# Nanobody variants against UPF0102 protein FD145_541

The target was UPF0102 protein FD145_541, from the Cyanobacteriota/Melainabacteria group.

Target sequence: MGKESFQIGITGEIIAVEYLTQKGLSVIDRNFHSQQGEIDIIAKDGDIIVFVEVKYYSFRSYGSPLGSVRKSKRQSIIHAAQTFLYKKNLRQINCRFDVISIYRDSGGKTNIDYIKDAFYVN

Starting nanobody, numbered sequentially along the chain: EVQLVESGGGLVQPGGSLTLSCAASGFSISTYNMAWYRQAPGKKRELVAFILPDGDPIYMDSVKGRFTISRDNAKNSVYLQMNSLRAEDTAVYYCAAIPVGGFSKSWGQGTLVTVSS

This is the structural model for those sequences.
Amino acid sequence: MGKESFQIGITGEIIAVEYLTQKGLSVIDRNFHSQQGEIDIIAKDGDIIVFVEVKYYSFRSYGSPLGSVRKSKRQSIIHAAQTFLYKKNLRQINCRFDVISIYRDSGGKTNIDYIKDAFYVN
Amino acid sequence: EVQLVESGGGLVQPGGSLTLSCAASGFSISTYNMAWYRQAPGKKRELVAFILPDGDPIYMDSVKGRFTISRDNAKNSVYLQMNSLRAEDTAVYYCAAIPVGGFSKSWGQGTLVTVSS
């Protein structure tokens, strides 16, 4: 149960990295941790730094969970992103926050939805 | 000794079909994620399809609806059925084994698929 969820999470991150690479992004870090939170994948889309949250569903669900990143999780990701930018001495750089959802559709097939600009710093 | 041997590649016309096979030896695939990757000339190797130990398949957008990955744990083999082939599917196709809970990949030597008139 917990062991299966952990293993599925690792598989989801592998698939997400491959998917983003095929979309033309360059993955530069994975599983970045800070005191305020964590970021699953950090990538570049040209000159834009992209922070990616991977949502992985091992059970049947309907559609892509748009807005599934809760407000408190968004805040956590934003603070971790600020920490990353500070540690890398990256100033005045364009950033965005994306979501990859890996889920089963109603026909039982696994799908990948990529949502660019899934949320913003307010 | 972990070995993966791909077969079934060849020359095919656009719109045609091929079945690729991957025979594993030296380990049981039953506890592995299995995958097909491909590498077109001048391109990086890219994931095509992924299949979990329980048979749940995952496809990249470029092949979804045209390719089917399957596994037969009793025969220690993985397959890729390729339909509606296009020129951009031309590549060397590689079978990969990825331990559940890990990131390392064991590779086969590849089989060439050429889609041309």

All the structures and binding effects here came from computation, and none was measured.

## The CDR loops and the target helix

The first mutant swapped Val100 to Pro in the binder's CDR3, and under this swap, predicted binding was far worse. Valine had rested against the target's Gln7, whereas the proline version could not be placed reliably on the target. Proline restricts the backbone and removes its amide hydrogen, so it may have distorted the loop. The starting design remained the baseline, the best design so far.

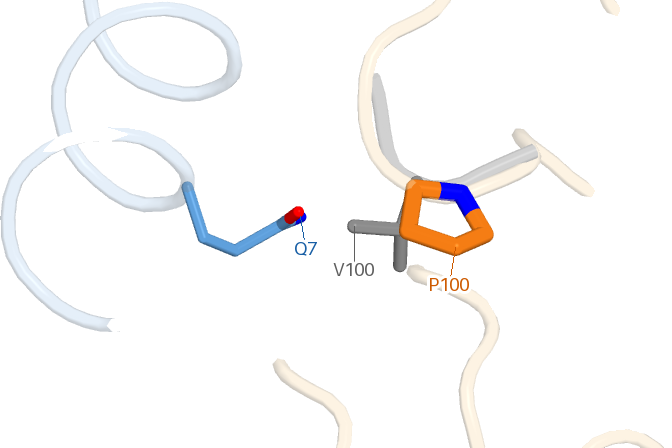
Val100 to Pro beside target Gln7, with the old side chain in gray, the new one in orange and the target in blue. Only one of the repeated predictions is pictured each time, with dashes for its possible hydrogen bonds; the text goes by what most predictions agree on, which may be fewer bonds.

Next came Pro57 to Arg in CDR2 together with Gly101 to Asn in CDR3, and with these swaps, affinity was predicted to increase. Position 57 only grazed the target's Thr110, before and after. Gly101 had brushed target Gln7 and Ile10, and asparagine brushed just Ile10. Nearby, the binder's Ile58 gained packing against target Ile112, while its Asp56 stopped packing against target Arg104 but kept their salt bridge. The added hydrophobic contact may have helped, though neither swap could be credited alone. Both entered the baseline.

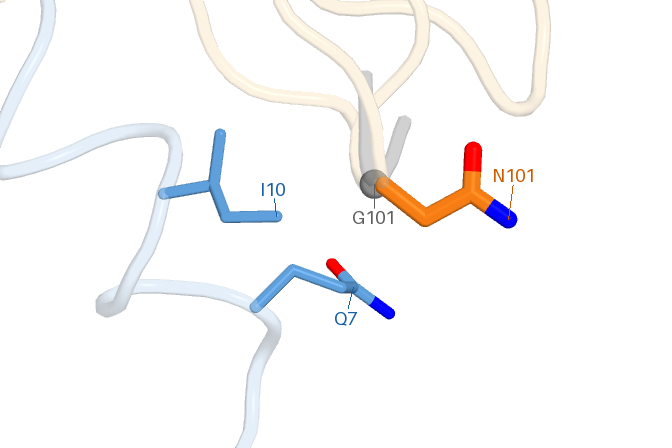
Gly101 to Asn, with target Gln7 and Ile10.

The modelled outcome of Asn33 to Asp in CDR1, paired with Phe103 to Met in CDR3, was a large loss of binding. Asn33 had donated or accepted a hydrogen bond at the target's Thr11, and Phe103 had lain against its Ile10 and Ile14. The mutant had no dependable bound arrangement and was dropped. Either a new charge beside Thr11 or the loss of the aromatic ring could have been responsible.

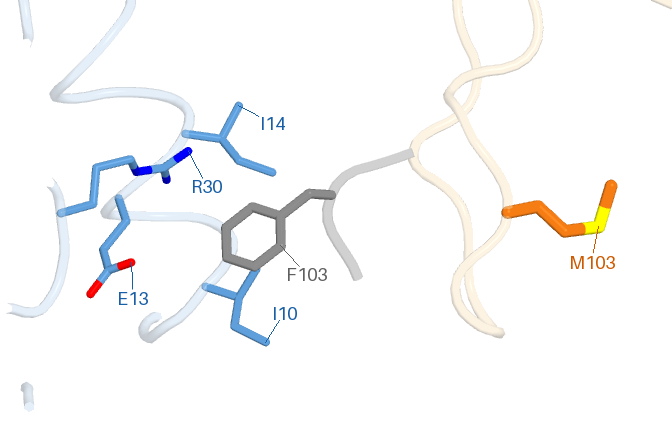
Phe103 to Met, laid onto the earlier design's pose, with target Ile10, Glu13, Ile14 and Arg30.

The effect of Leu52 to Gln, in CDR2, was to reduce predicted engagement far below the baseline. Leucine had packed against the target's Thr11, and with glutamine the binder's position became uncertain. A polar amide probably made a poor substitute for a compact hydrocarbon against the helix, and leucine stayed.

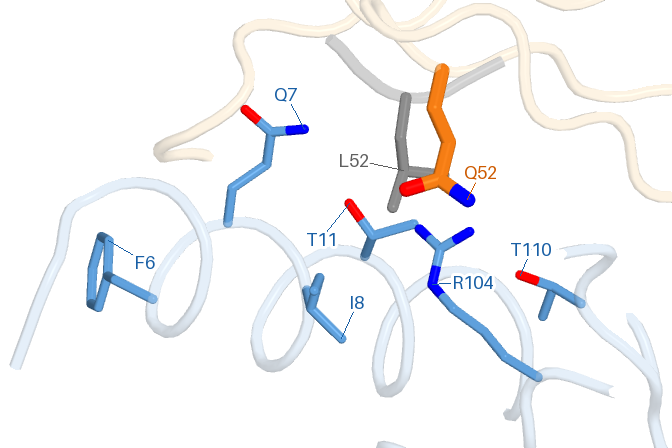
Leu52 to Gln, with target residues including Gln7, Ile8 and Thr11.

Val100 to Pro was then tried on the updated baseline, and under it, computed binding was again far worse. Valine's contact with target Gln7 gave way to a complex too uncertain to interpret. Arg57 and Asn101 had evidently not made the binder any more tolerant of proline here.

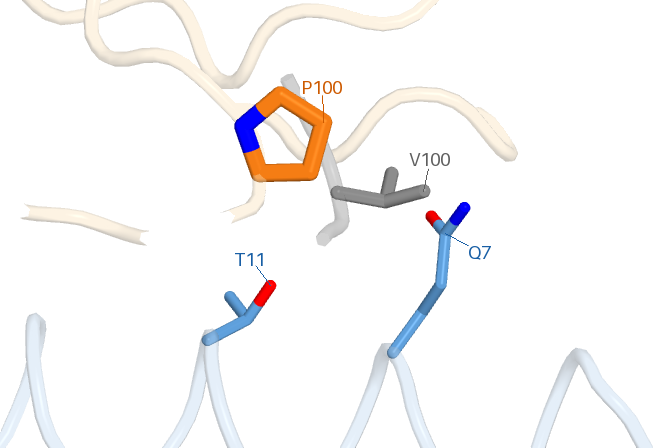
Val100 to Pro, with target Gln7 and Thr11.

## CDR2 between the target's helix and strands

Another mutant combined Phe50 to Thr with Asp56 to Leu, both in CDR2, and in that event affinity was expected to fall steeply. Phe50 had covered Thr11 and Ile15 on the target's helix. Asp56 had reached the target's strands, forming a salt bridge with Arg104 and a hydrogen bond with Thr110. No convincing complex emerged, and the pair was discarded. It shrank a hydrophobic side chain and removed a polar one at once, so the blame could not be divided.

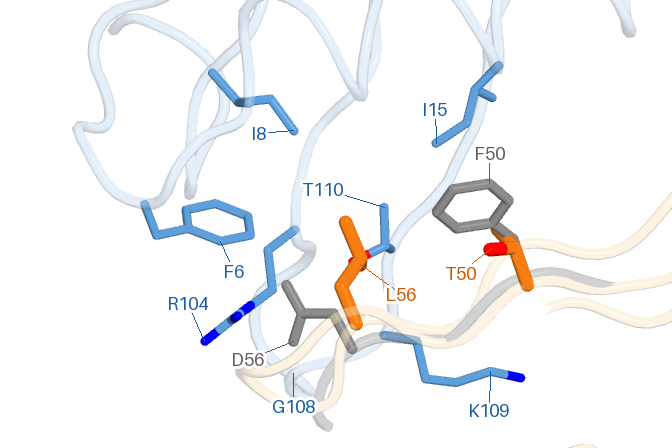
Phe50 to Thr and Asp56 to Leu, laid onto the earlier design's pose, with target residues including Ile15, Arg104 and Thr110.

The outcome of Asp56 to Gln was no real change in predicted binding. Glutamine kept the hydrogen bond to target Thr110 and leaned against Arg104 in place of the salt bridge. This suggested that the negative charge was dispensable when a polar side chain could still reach both partners. The baseline kept aspartate.

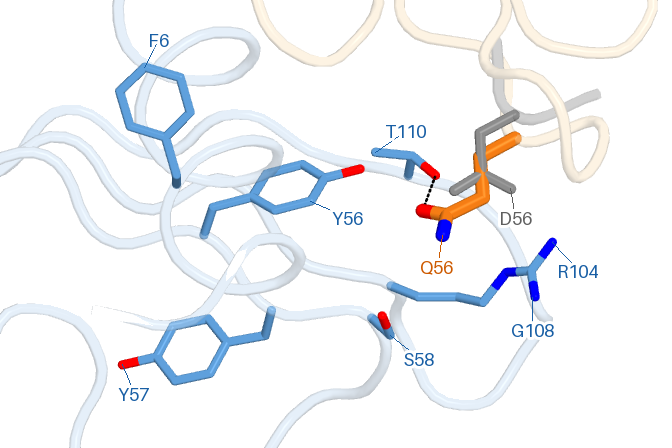
Asp56 to Gln, with target residues including Phe6, Arg104 and Thr110.

## The loops around the start of the helix

Back in CDR3, Val100 to Gln left modelled engagement greatly reduced relative to the baseline. Where valine had sat against target Gln7, the longer, polar glutamine yielded no trustworthy placement. Since glutamine has an ordinary backbone, proline's special geometry seemed unlikely to be the whole story at this position.

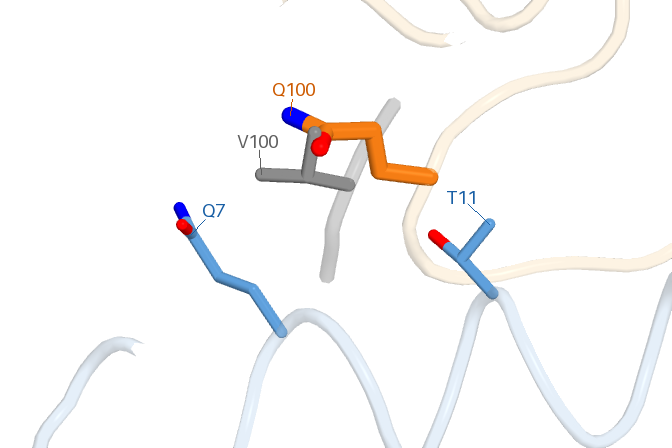
Val100 to Gln, with target Gln7 and Thr11.

Under Pro53 to Val, in CDR2, predicted binding was much worse. Pro53 had made no lasting contact with the target, and the mutant could not be positioned with any certainty, so contacts did not explain the loss. The proline, which was retained, may have held the loop in a shape that presented its neighbours to the target.

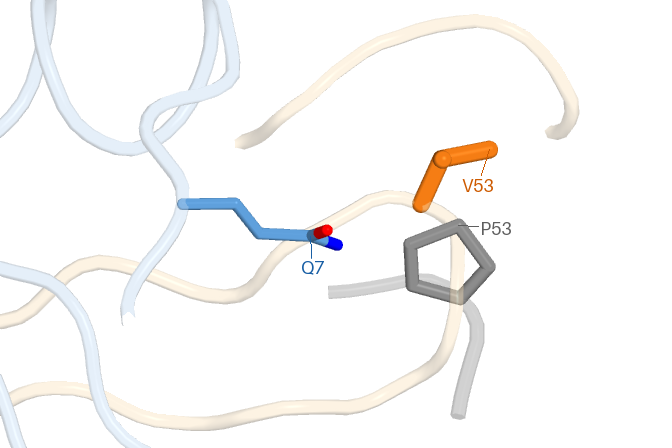
Pro53 to Val, with target Gln7.

With Phe103 to Glu, affinity was predicted to decrease sharply. The ring had covered target Ile10 and Ile14, and its replacement left the binding mode unresolved. Glutamate offered those isoleucines less hydrocarbon and would have brought a negative charge near the target's Glu13, a plausible source of repulsion. The baseline stood.

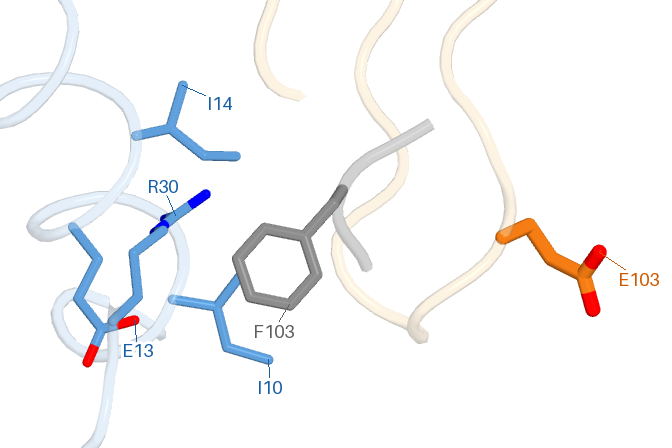
Phe103 to Glu, laid onto the earlier design's pose, with target Ile10, Glu13, Ile14 and Arg30.

The computed outcome of Val100 to Ser was a large loss of binding. Valine had packed against target Gln7, while serine gave no reliable complex. A small polar residue had now fared as poorly as a long one or proline, suggesting that valine's branched, nonpolar shape mattered, perhaps in organizing CDR3.

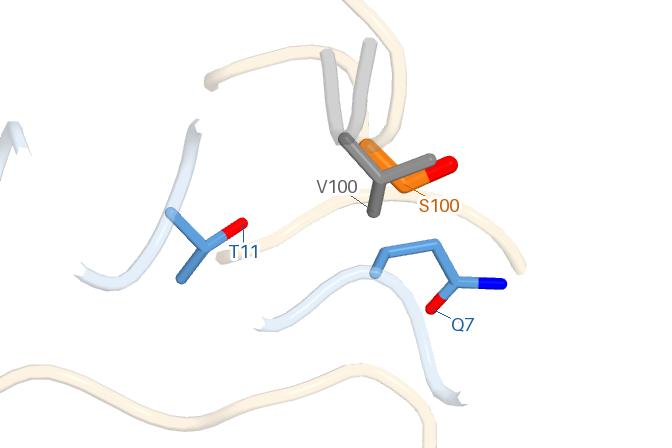
Val100 to Ser, laid onto the earlier design's pose, with target Gln7 and Thr11.

## The middle of CDR2

The effect of Leu52 to Tyr was a steep reduction in predicted engagement. Leucine had met target Thr11, but tyrosine lay against Gln7 and Ile8 instead. Hydrogen bonds also disappeared between binder Asn33 and target Thr11, and between binder Lys64 and target Asn111. The bulky ring may have nudged the whole binder out of register. Together with the glutamine result, this argued that both size and nonpolar character mattered, and leucine stayed.

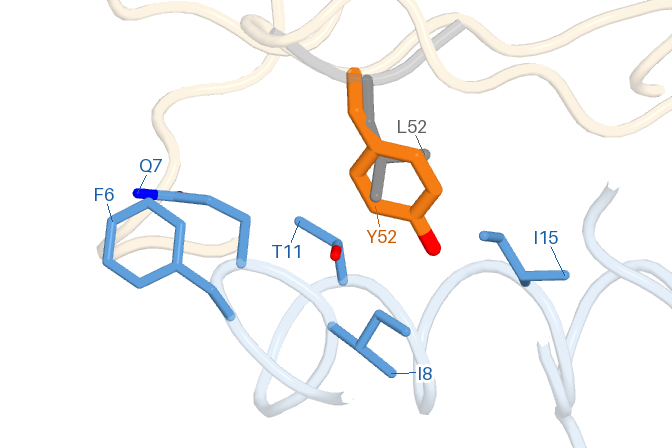
Leu52 to Tyr, with target Phe6, Gln7, Ile8, Thr11 and Ile15.

Under Asp54 to Gln, modelled binding was essentially unaffected. Aspartate had no consistent partner on the target, and glutamine only skimmed target Gln7. The binder's Val100 lost its packing against Gln7 without an evident penalty, a hint that valine's importance went beyond that contact. The swap was not carried forward.

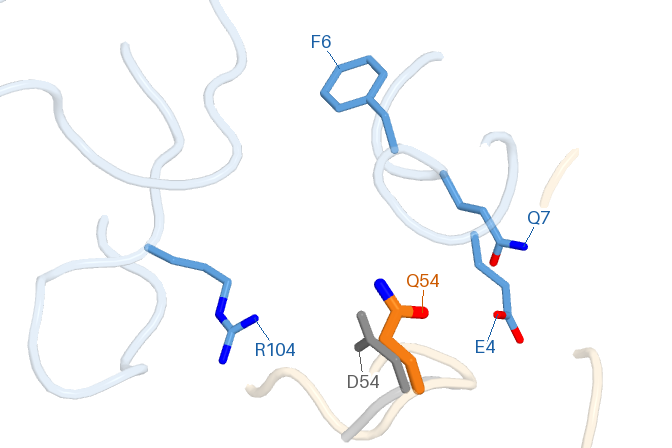
Asp54 to Gln, with target Glu4, Phe6, Gln7 and Arg104.

When Asp54 to Leu was combined with Asp56 to Gln, expected affinity dropped a long way. Only Asp56 had held the target steadily, through Arg104 and Thr110, and the mutant found no clear bound position. Because Gln56 had been tolerated alone, suspicion fell on Leu54 or on the combination, which removed both negative charges from this stretch. Neither swap was kept.

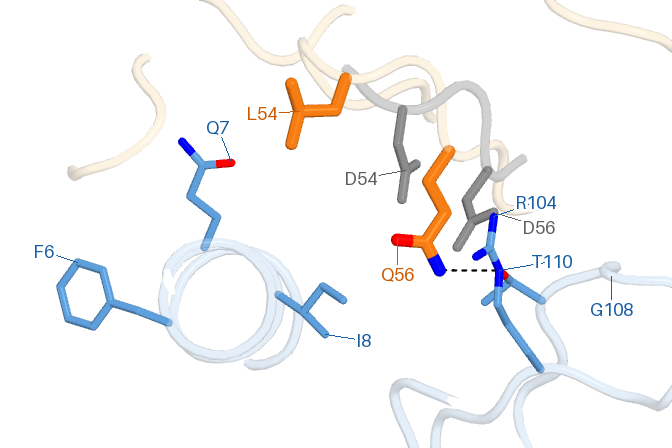
Asp54 to Leu and Asp56 to Gln, with target residues including Gln7, Arg104 and Thr110.

## The target helix from Ile10 to Ile15

The predicted outcome of Phe103 to Arg was a gain in binding. Arginine preserved the packing against target Ile10 and Ile14 and added a salt bridge to Glu13, although it also came close to the target's positively charged Arg30. Its hydrocarbon stem apparently stood in for the ring, while attraction to Glu13 seemed to outweigh any repulsion. That reading also fitted the poor showing of glutamate here. Arg103 joined the baseline.

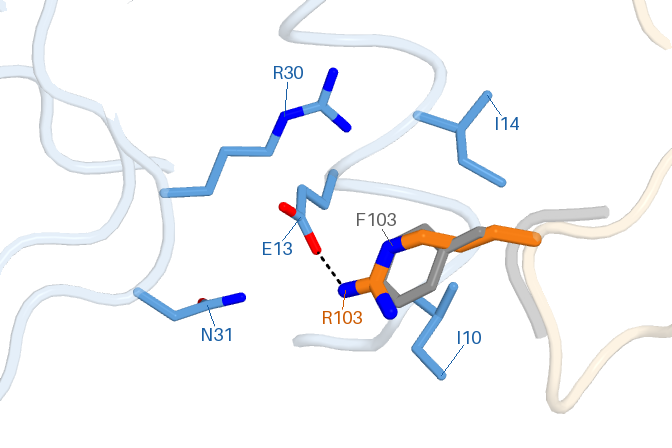
Phe103 to Arg, with target Ile10, Glu13, Ile14, Arg30 and Asn31.

Next door in CDR3, Gly102 to Ser improved computed engagement relative to that baseline. Both residues made only glancing contact with target Ile10 and Ile14, and the binder's Arg103 actually lost its packing against Ile14, so the contacts did not account for the gain. Serine is less flexible than glycine and may have steadied the loop. It was carried forward.

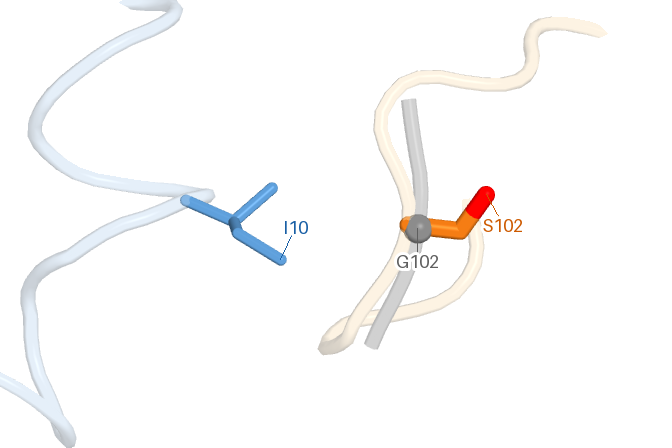
Gly102 to Ser, with target Ile10.

Under Phe50 to Met, in CDR2, predicted binding was about the same. Methionine kept the packing against target Ile15 and gave up that against Thr11. A sizeable hydrophobic side chain thus appeared sufficient here, even without a ring. The baseline retained phenylalanine.

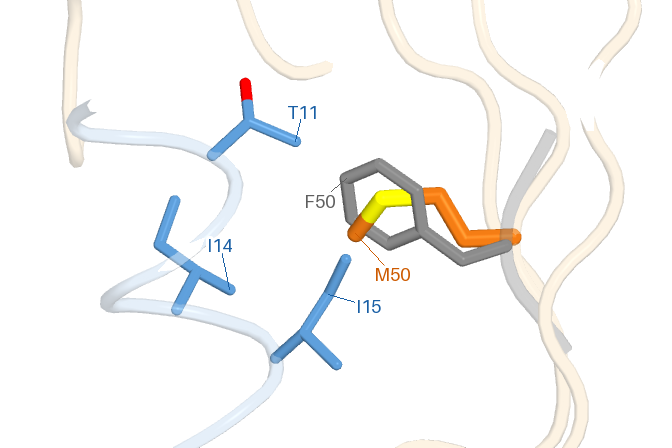
Phe50 to Met, with target Thr11, Ile14 and Ile15.

## The interface as a whole

The best design of the series carried Pro57 to Arg, Gly101 to Asn, Gly102 to Ser and Phe103 to Arg, and was predicted to bind far better than the start.

Final nanobody: EVQLVESGGGLVQPGGSLTLSCAASGFSISTYNMAWYRQAPGKKRELVAFILPDGDRIYMDSVKGRFTISRDNAKNSVYLQMNSLRAEDTAVYYCAAIPVNSRSKSWGQGTLVTVSS

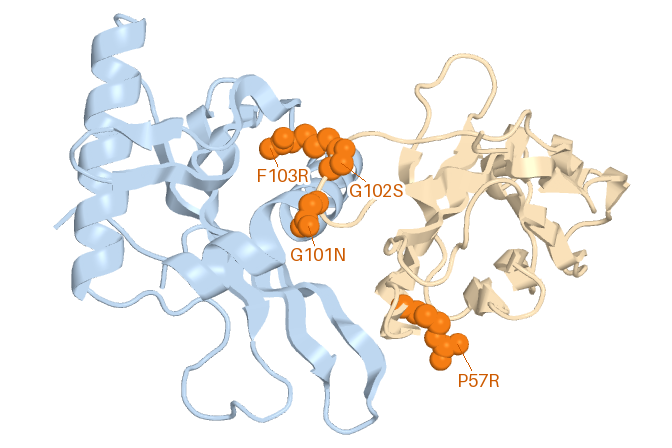
The whole final complex, with the target in pale blue, the binder in pale orange and the side chains that differ from the start as orange spheres.

Along the target's helix, the predictions favored well-fitted nonpolar side chains on the binder: phenylalanine or methionine at 50 against target Ile15, leucine at 52, and valine at 100. In the final model, Val100's backbone and Asn33 both hydrogen-bonded to target Thr11. At 103 they favored arginine, which could both lie against target Ile10 and pair with Glu13, with serine beside it at 102. Arg57 and Asn101 were supported only as a pair. Toward the strands, binder Ile58 bridged target Ile15, Thr110 and Ile112, and position 56 accepted aspartate or glutamine near Arg104.

The binder's framework also carried the modelled interface, though no swap tested it. Glu46, Leu47 and Met60 lay along the target's Glu18, Tyr19 and Gln22. Binder Asp61 engaged target Tyr19 and Lys23, and binder Lys64 hydrogen-bonded to target Asn111.

The predictions argued against proline or polar residues at binder position 100, glutamine or tyrosine at 52, valine in place of Pro53, and a negative charge at 103. They also disfavored Asp33 with Met103, Thr50 with Leu56, and Leu54 with Gln56, each as a combination.